A nanobody against an F5/8 type C domain from Chloropicon

A loop lysine stood out at this site on the Chloropicon F5/8 type C domain-containing protein: in the starting model, aromatic and acidic nanobody side chains both met it. Any effect on binding described here is a prediction, since structures and outcomes alike were computed rather than measured.

Target sequence: MTDYADQSRGTYVSMATCCDDRHPPESVIDGNPKTFWSTTGLFPQEIVLTLKDQTRISRVNFSSTGVQKLVVSRARDLQPLEFEKLYDTNLSQITGQMQQENKVISFEAKHIKFTIQSGWDNFAAVHKISLQ

Starting nanobody: EVQLQASGGGLVQAGGSLRLSCAASRSISGVFVEGWYRQAPGKQRELVASIYVRGVTEYPDSVKGRFAISRDNAENTVYLQMNSLKPEDTAVYYCNTETLLDRDFWGQGTQVTVSS

Computed backbone of the complex, before any changes:
């Protein structure tokens, strides 16, 4: 399965509302299972992934800890500042385990925004985002 | 406060096996990586096994293939299975938990002695 979010395919983080040098937002697409992006301020917190080309996506995977409400939005190549909500979801807190959110959804995007609207704690961590 | 309790050390003959346990007094929020370290007299503490929240395990070459780390989330316990033990594995073994907020919790050491 192709992961269009993978940094090796030209995807990059074009915006993040918080950054910690030890846990930078690029961690979510670097293919390294030992890295994570950590929020450093109050919710909401956002990250935008920009793909190499406008691409049809059929599945979104989101691996995290401490996220309560997640909103996913997209923008197209020609309208890069116009984000349209795709869906939102509530993630359960799982003691001692990370969260896995897997959404089957079809859309085209150049930019995909992940908004952590709320968390179960005063921070959240994102371990991996994949787009297939 | 969370306390880590390391146990299972002892005296064993070369080629033997031991299983170390590290039990947390309660669930630790936001665990990122758990590990076992060892320190022999006159040497620096060294990592011998780690397990990340995403399930990846890592071992240095000195123990790879002989040691296996595992986690039981229901019991808040991390294990280190040590097989094919050698005299050079003799050390005090410590367990550690690091959280996603970069906090460290350390257990008291347990002595492992491997006789020739």
């Amino acid at each position: 399965m192709t992961d269009y979010a993978d940094q090796s395919r030209g995807t990059y983080v074009s915006m993040a509302t918080c950054c910690d040098d030890r846990h930078p937002p690029e961690s979510v697409i670097d293919g390294n299972p030992k890295t994570f992006w950590s929020t450093t301020g109050l919710f909401p917190q956002e990250i935008v992934l920009t793909l190499k080309d406008q691409t049809r996506i059929s599945r979104v995977n989101f691996s995290s800890t401490g996220v309560q409400k997640l909103v996913v939005s997209r923008a197209r190549d020609l309208q890069p500042l116009e984000f349209e909500k795709l869906y939102d979801t509530n993630l359960s807190q799982i003691t001692g385990q990370m969260q896995q959110e897997n959404k089957v959804i079809s859309f085209e995007a150049k930019h995909i925004k992940f908004t952590i609207q709320s968390g179960w704690d005063n921070f959240a961590a994102v371990h991996k985002i994949s787009l297939q | 406060e969370v306390q880590l309790q390391a146990s299972g050390g002892g005296l064993v003959q070369a080629g033997g096996s031991l299983r170390l346990s590290c039990a947390a007094s309660r669930s630790i929020s936001g665990v990122f990586v758990e590990g076992w370290y060892r320190q022999a007299p006159g040497k620096q503490r060294e990592l011998v096994a780690s397990i990340y929240v995403r399930g990846v395990t890592e071992y240095p070459d000195s123990v790879k293939g002989r040691f296996a780390i595992s986690r039981d989330n229901a019991e808040n316990t991390v294990y280190l299975q040590m097989n094919s033990l050698k005299p050079e594995d003799t050390a005090v073994y410590y367990c550690n938990t690091e959280t996603l907020l970069d906090r460290d919790f350390w257990g008291q050491g347990t002595q492992v002695t491997v006789s020739s």

Numbering is sequential along each chain, with no antibody scheme. Each variant was built on and compared with the baseline, the best design up to then.

Variant 1. S29->G removed a CDR1 serine side chain that only grazed target D121. The modelled interface was essentially unchanged, and the serine stayed. Glycine made no lasting contact, suggesting there had been little to lose.

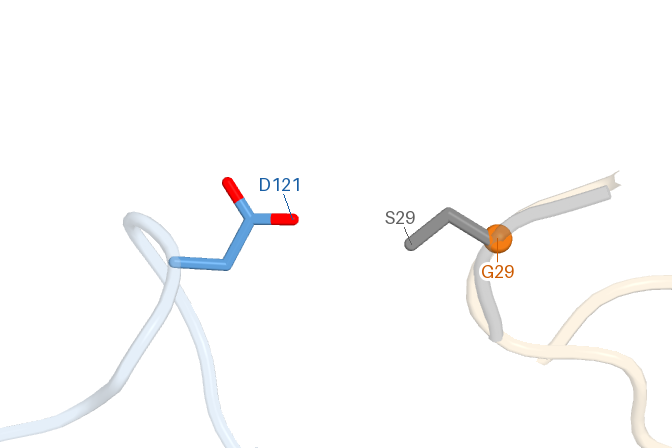
S29->G near target D121, with the old side chain gray, the new one orange and target residues blue. Throughout, dashed lines are the polar contacts of just the one model drawn; the text goes by what most predictions agree on, which may be fewer bonds.

Variant 2. F32->N replaced a CDR1 ring lying against target K34 and F36, while L100->F enlarged a CDR3 leucine nestled among target F36, T65, F123, A125 and H127. The modelled interface deteriorated sharply. No reliable pose emerged; lost packing at 32 or crowding at 100 could have been responsible.

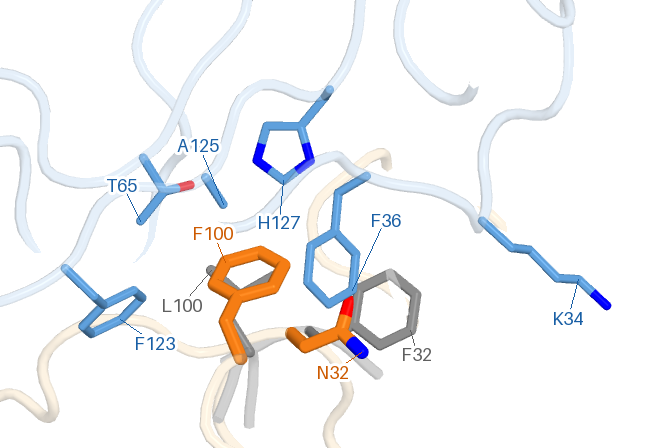
F32->N and L100->F with target K34, F36, T65, F123, A125 and H127.

Variant 3. E58->Q neutralized the CDR2 glutamate that lay against target K34 and formed a salt bridge with it. This was predicted to diminish binding greatly, and the nanobody could not be placed with confidence. Glutamine is nearly the same size, so the charge probably mattered.

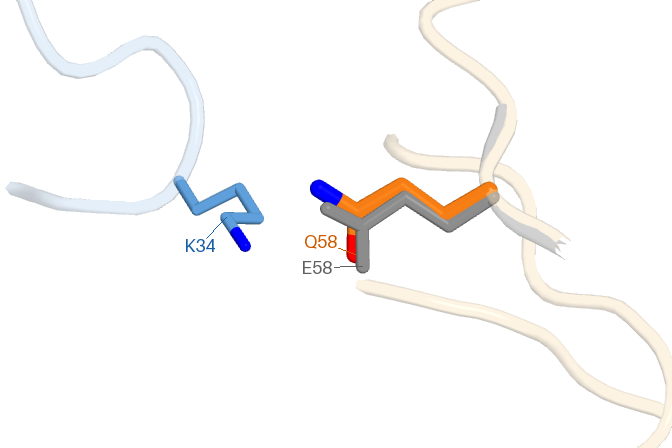
E58->Q beside target K34, with the variant laid onto the earlier design's pose.

Variant 4. R54->Y changed a CDR2 arginine touching target P33, M98, H127 and the like-charged K128. Alongside it, D102->L removed a CDR3 salt bridge to target R22 and a hydrogen bond to H23. The modelled interface deteriorated severely, leaving no dependable pose. Leucine cannot replace those polar bonds, though the tyrosine may also have fitted poorly.

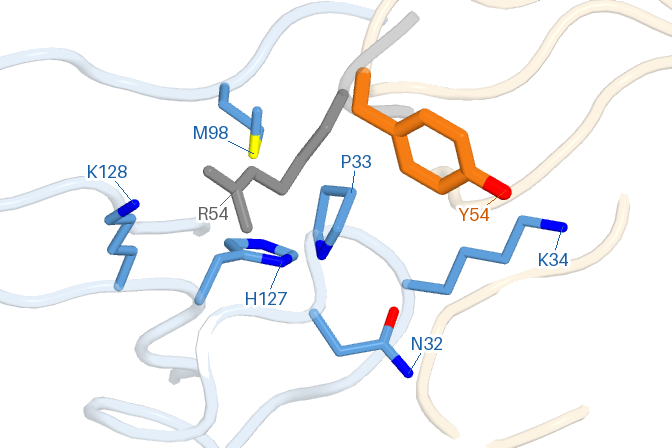
R54->Y with target N32, P33, K34, M98, H127 and K128.

Variant 5. D102->Q altered only the aspartate paired with target R22 and H23. The substitution was predicted to diminish binding. Glutamine hydrogen-bonded to R22 but lost the salt bridge and the H23 bond, so a longer, neutral group seemed an incomplete replacement.

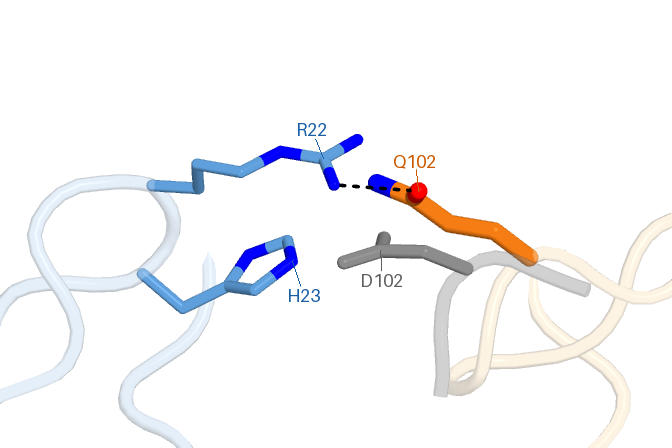
D102->Q with target R22 and H23.

Variant 6. F32->I put a branched aliphatic side chain in place of the ring against target K34 and F36. Predicted binding diminished steeply, and no convincing pose was found. Hydrophobicity alone apparently did not suffice; a flat ring may fit better between a lysine chain and another ring.

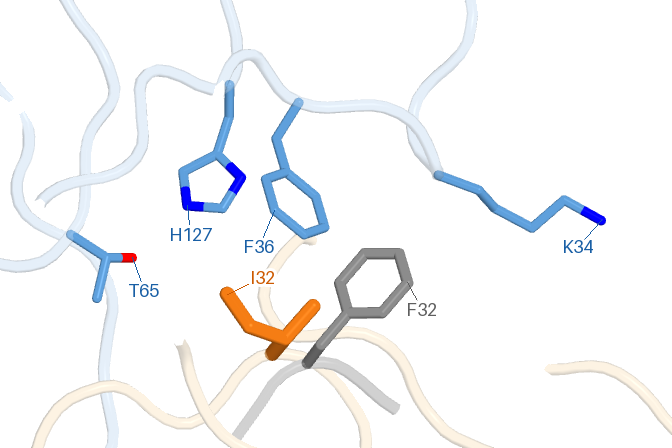
F32->I with target K34, F36, T65 and H127.

Variant 7. I28->H changed a CDR1 residue without steady target contact, and V56->L lengthened a CDR2 valine resting on target P33. The modelled interface improved, and both entered the baseline. L56 reached K34 as well as P33, and framework R71 gained a hydrogen bond to the backbone of target G96, although E58 lost its packing against K34. H28 made no steady contact, so leucine's reach is the more visible explanation, but neither substitution was tested alone.

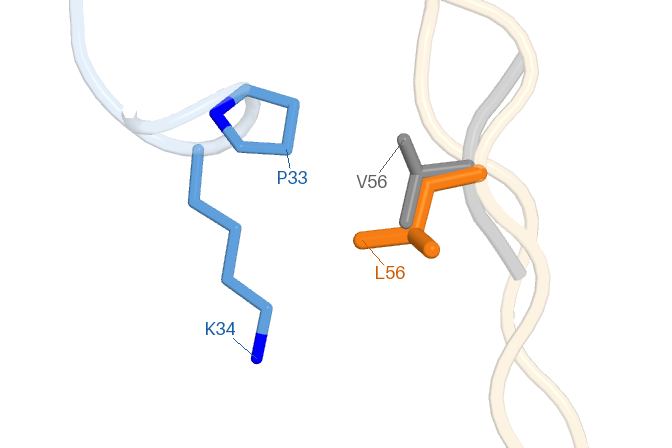
V56->L with target P33 and K34.

Variant 8. L56->V shortened the leucine covering target P33 and K34, while E98->K reversed a CDR3 charge that had no steady target partner. The pair was predicted to diminish binding substantially. The pose shifted, V56 touched only P33, and the nanobody lost R71's bond to G96 and D102's packing on R22. Valine had been tolerated at the start, which casts suspicion on the new lysine. It made no steady contact, but extra positive charge may be unwelcome facing target R22, K34 and K128.

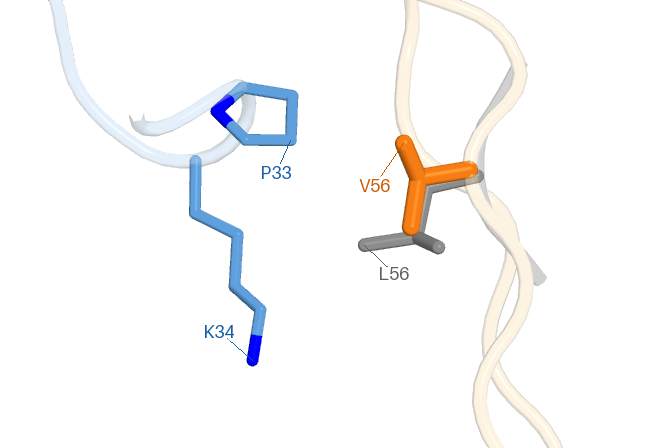
L56->V with target P33 and K34.

Variant 9. L100->M exchanged the leucine among target F36, T65, F123, A125 and H127 for an unbranched chain. The modelled interface deteriorated. Methionine missed A125, and R71's bond to target G96 disappeared. Leucine's compact fork probably filled this spot better.

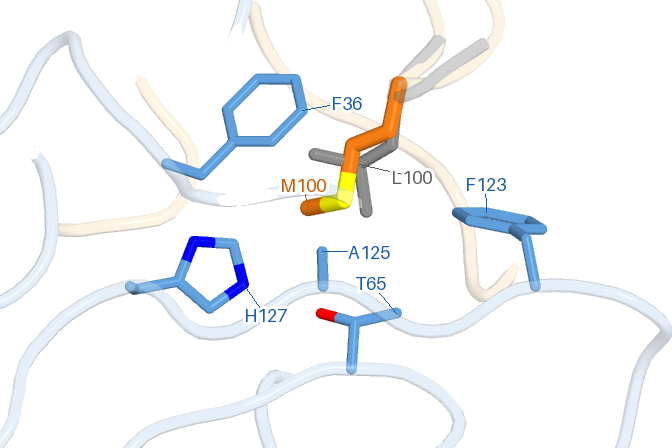
L100->M with target F36, T65, F123, A125 and H127.

Variant 10. F32->H placed a smaller, polar ring where phenylalanine had met target K34 and F36. It was predicted to boost binding and was carried forward. Histidine kept the F36 packing and hydrogen-bonded to the K34 backbone, though R71's bond to G96 was lost. The likely advantage was a flat ring that could also satisfy a backbone polar group.

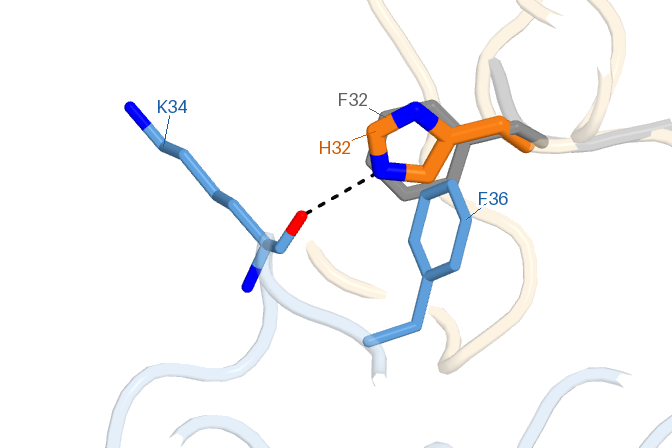
F32->H with target K34 and F36.

Variant 11. R54->K replaced an arginine that now hydrogen-bonded to the backbone of target N32 and touched P33, M98 and K128. L101->Y changed a CDR3 leucine resting on target F123. Together they made the modelled interface deteriorate heavily. K54 lay against P33, M98 and H127 and bonded to the H127 backbone instead, while Y101 kept F123 and bonded to D121. New hydrogen bonds were evidently no guarantee, and the contacts did not reveal which substitution hurt.

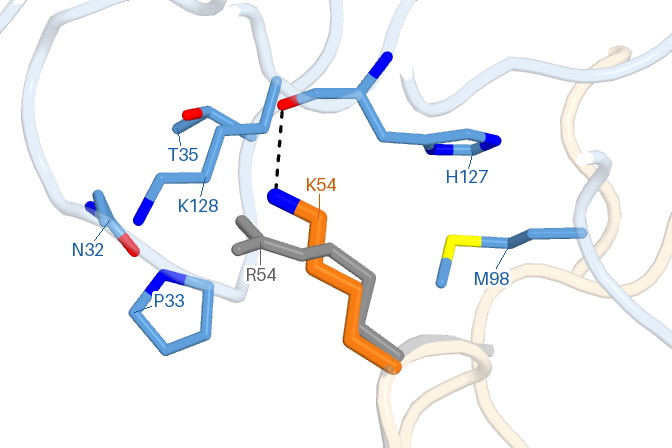
R54->K with target N32, P33, T35, M98, H127 and K128.

Variant 12. L101->F alone swapped the leucine on target F123 for a ring. A large deterioration of the modelled interface followed. F101 still met F123, but its neighbour L100 no longer did, and D102 lost packing against target H23. A bulky ring may have disturbed CDR3, which could apply to the earlier tyrosine too.

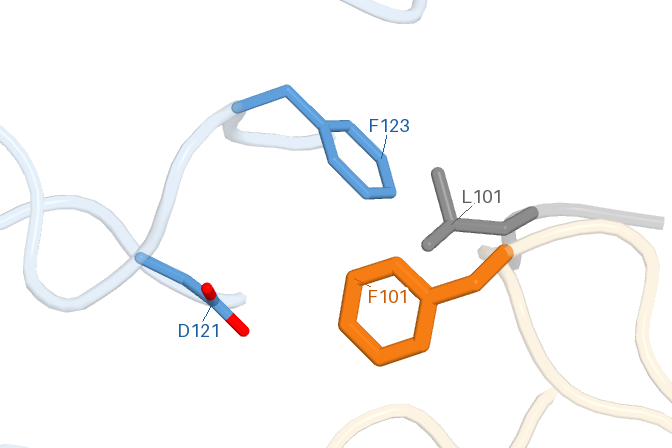
L101->F with target D121 and F123.

Variant 13. R26->F changed a CDR1 arginine with no steady contact, and R54->M replaced the one touching target N32, P33, M98 and K128. This combination was predicted to boost binding and became the baseline. F26 settled against target T95 and G96, M54 spanned P33, S63, M98, H127 and K128, and framework N73 gained a backbone hydrogen bond to target Q97. Added packing and relief of repulsion from K128 were both plausible, but the credit could not be divided.

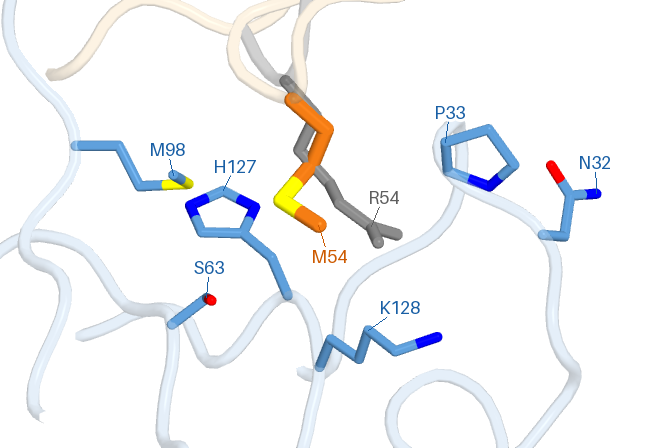
R54->M with target N32, P33, S63, M98, H127 and K128.

Variant 14. H32->F restored phenylalanine where histidine had bonded to the target K34 backbone and touched F36. The modelled interface deteriorated. F32 packed against both but could not form that bond, and the nanobody's F26, M54 and N73 lost their links to G96, P33 and Q97, respectively. The histidine may have helped to position the whole binder.

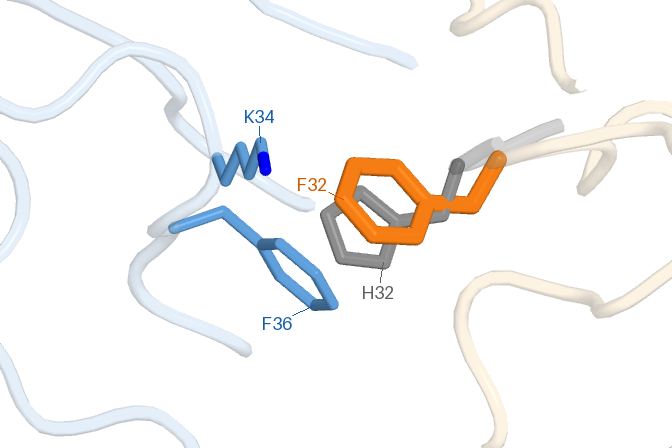
H32->F with target K34 and F36.

Variant 15. H32->F again replaced the histidine at target K34 and F36, now with M54->G, which removed the side chain spanning P33, S63, M98, H127 and K128. Binding was predicted to diminish. F32 packed as before, G54 only brushed M98, N73 lost its Q97 bond, and L100 lost H127. Since H32->F alone had also been unfavorable, the cost of the glycine remained unclear.

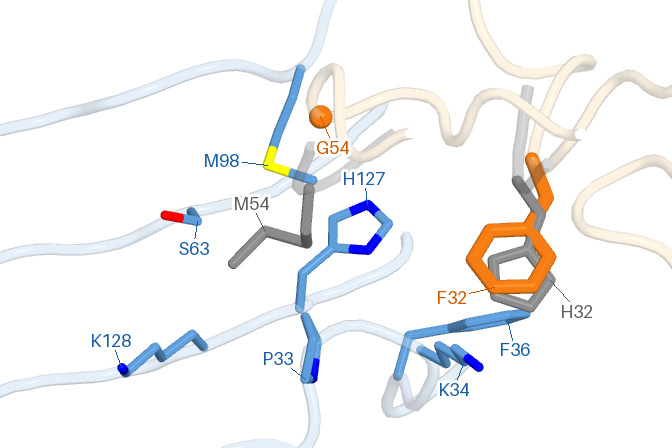
M54->G and H32->F with target P33, K34, F36, S63, M98, H127 and K128.

Variant 16. H32->I removed the ring that bonded to the target K34 backbone and lay on F36. The modelled interface deteriorated drastically. Isoleucine retained only F36, while F26 lost target T95 and G96 and M54 lost S63. As in variant 6, a branched side chain seemed a poor substitute for a ring.

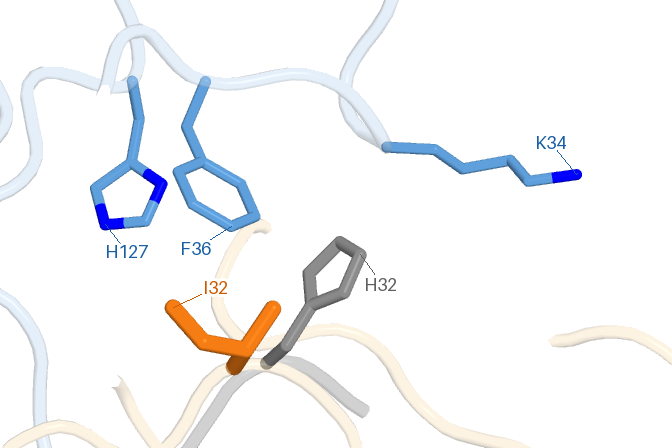
H32->I with target K34, F36 and H127.

Variant 17. L100->E introduced charge among target F36, T65, F123, A125 and H127, and D102->T replaced the aspartate bonded to R22 and H23. They were predicted to diminish binding greatly. E100 hydrogen-bonded to T65 and H127 but lost A125, and T102 scarcely reached R22. Partly burying a carboxylate and breaking a salt bridge could each have been costly.

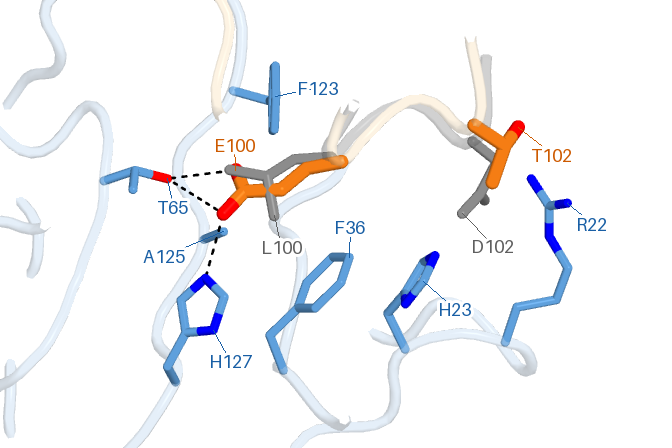
L100->E and D102->T with target R22, H23, F36, T65, F123, A125 and H127.

The best design overall was variant 13, carrying R26->F, I28->H, F32->H, R54->M and V56->L. Its modelled interface was confident and greatly improved over the start.

Final nanobody: EVQLQASGGGLVQAGGSLRLSCAASFSHSGVHVEGWYRQAPGKQRELVASIYVMGLTEYPDSVKGRFAISRDNAENTVYLQMNSLKPEDTAVYYCNTETLLDRDFWGQGTQVTVSS

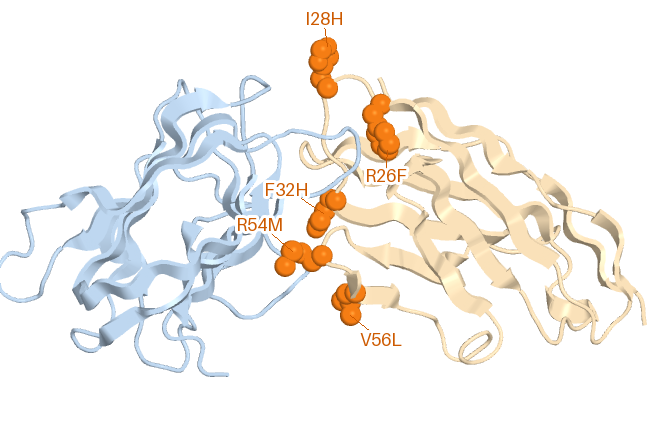
The final complex, with the target pale blue, the nanobody pale orange and side chains differing from the start as orange spheres.

The predictions favored surrounding target K34 with an acid at binder position 58, a histidine at 32 to reach its backbone and F36, and packing from Y52 and L56. They also favored aspartate at 102 for target R22 and H23, leucine at 100 for the patch around F36, F123 and A125, and leucine at 101 against F123. With less certainty, because these arrived in paired substitutions, they favored leucine at 56, a neutral, flexible methionine at 54 near target M98 and K128, and phenylalanine at 26 against T95 and G96, a loop also held by framework R71 and N73. They disfavored neutralizing the acids at 58 or 102, isoleucine at 32, methionine at 100, a bulky ring at 101 and, tentatively, positive charge at binder position 98.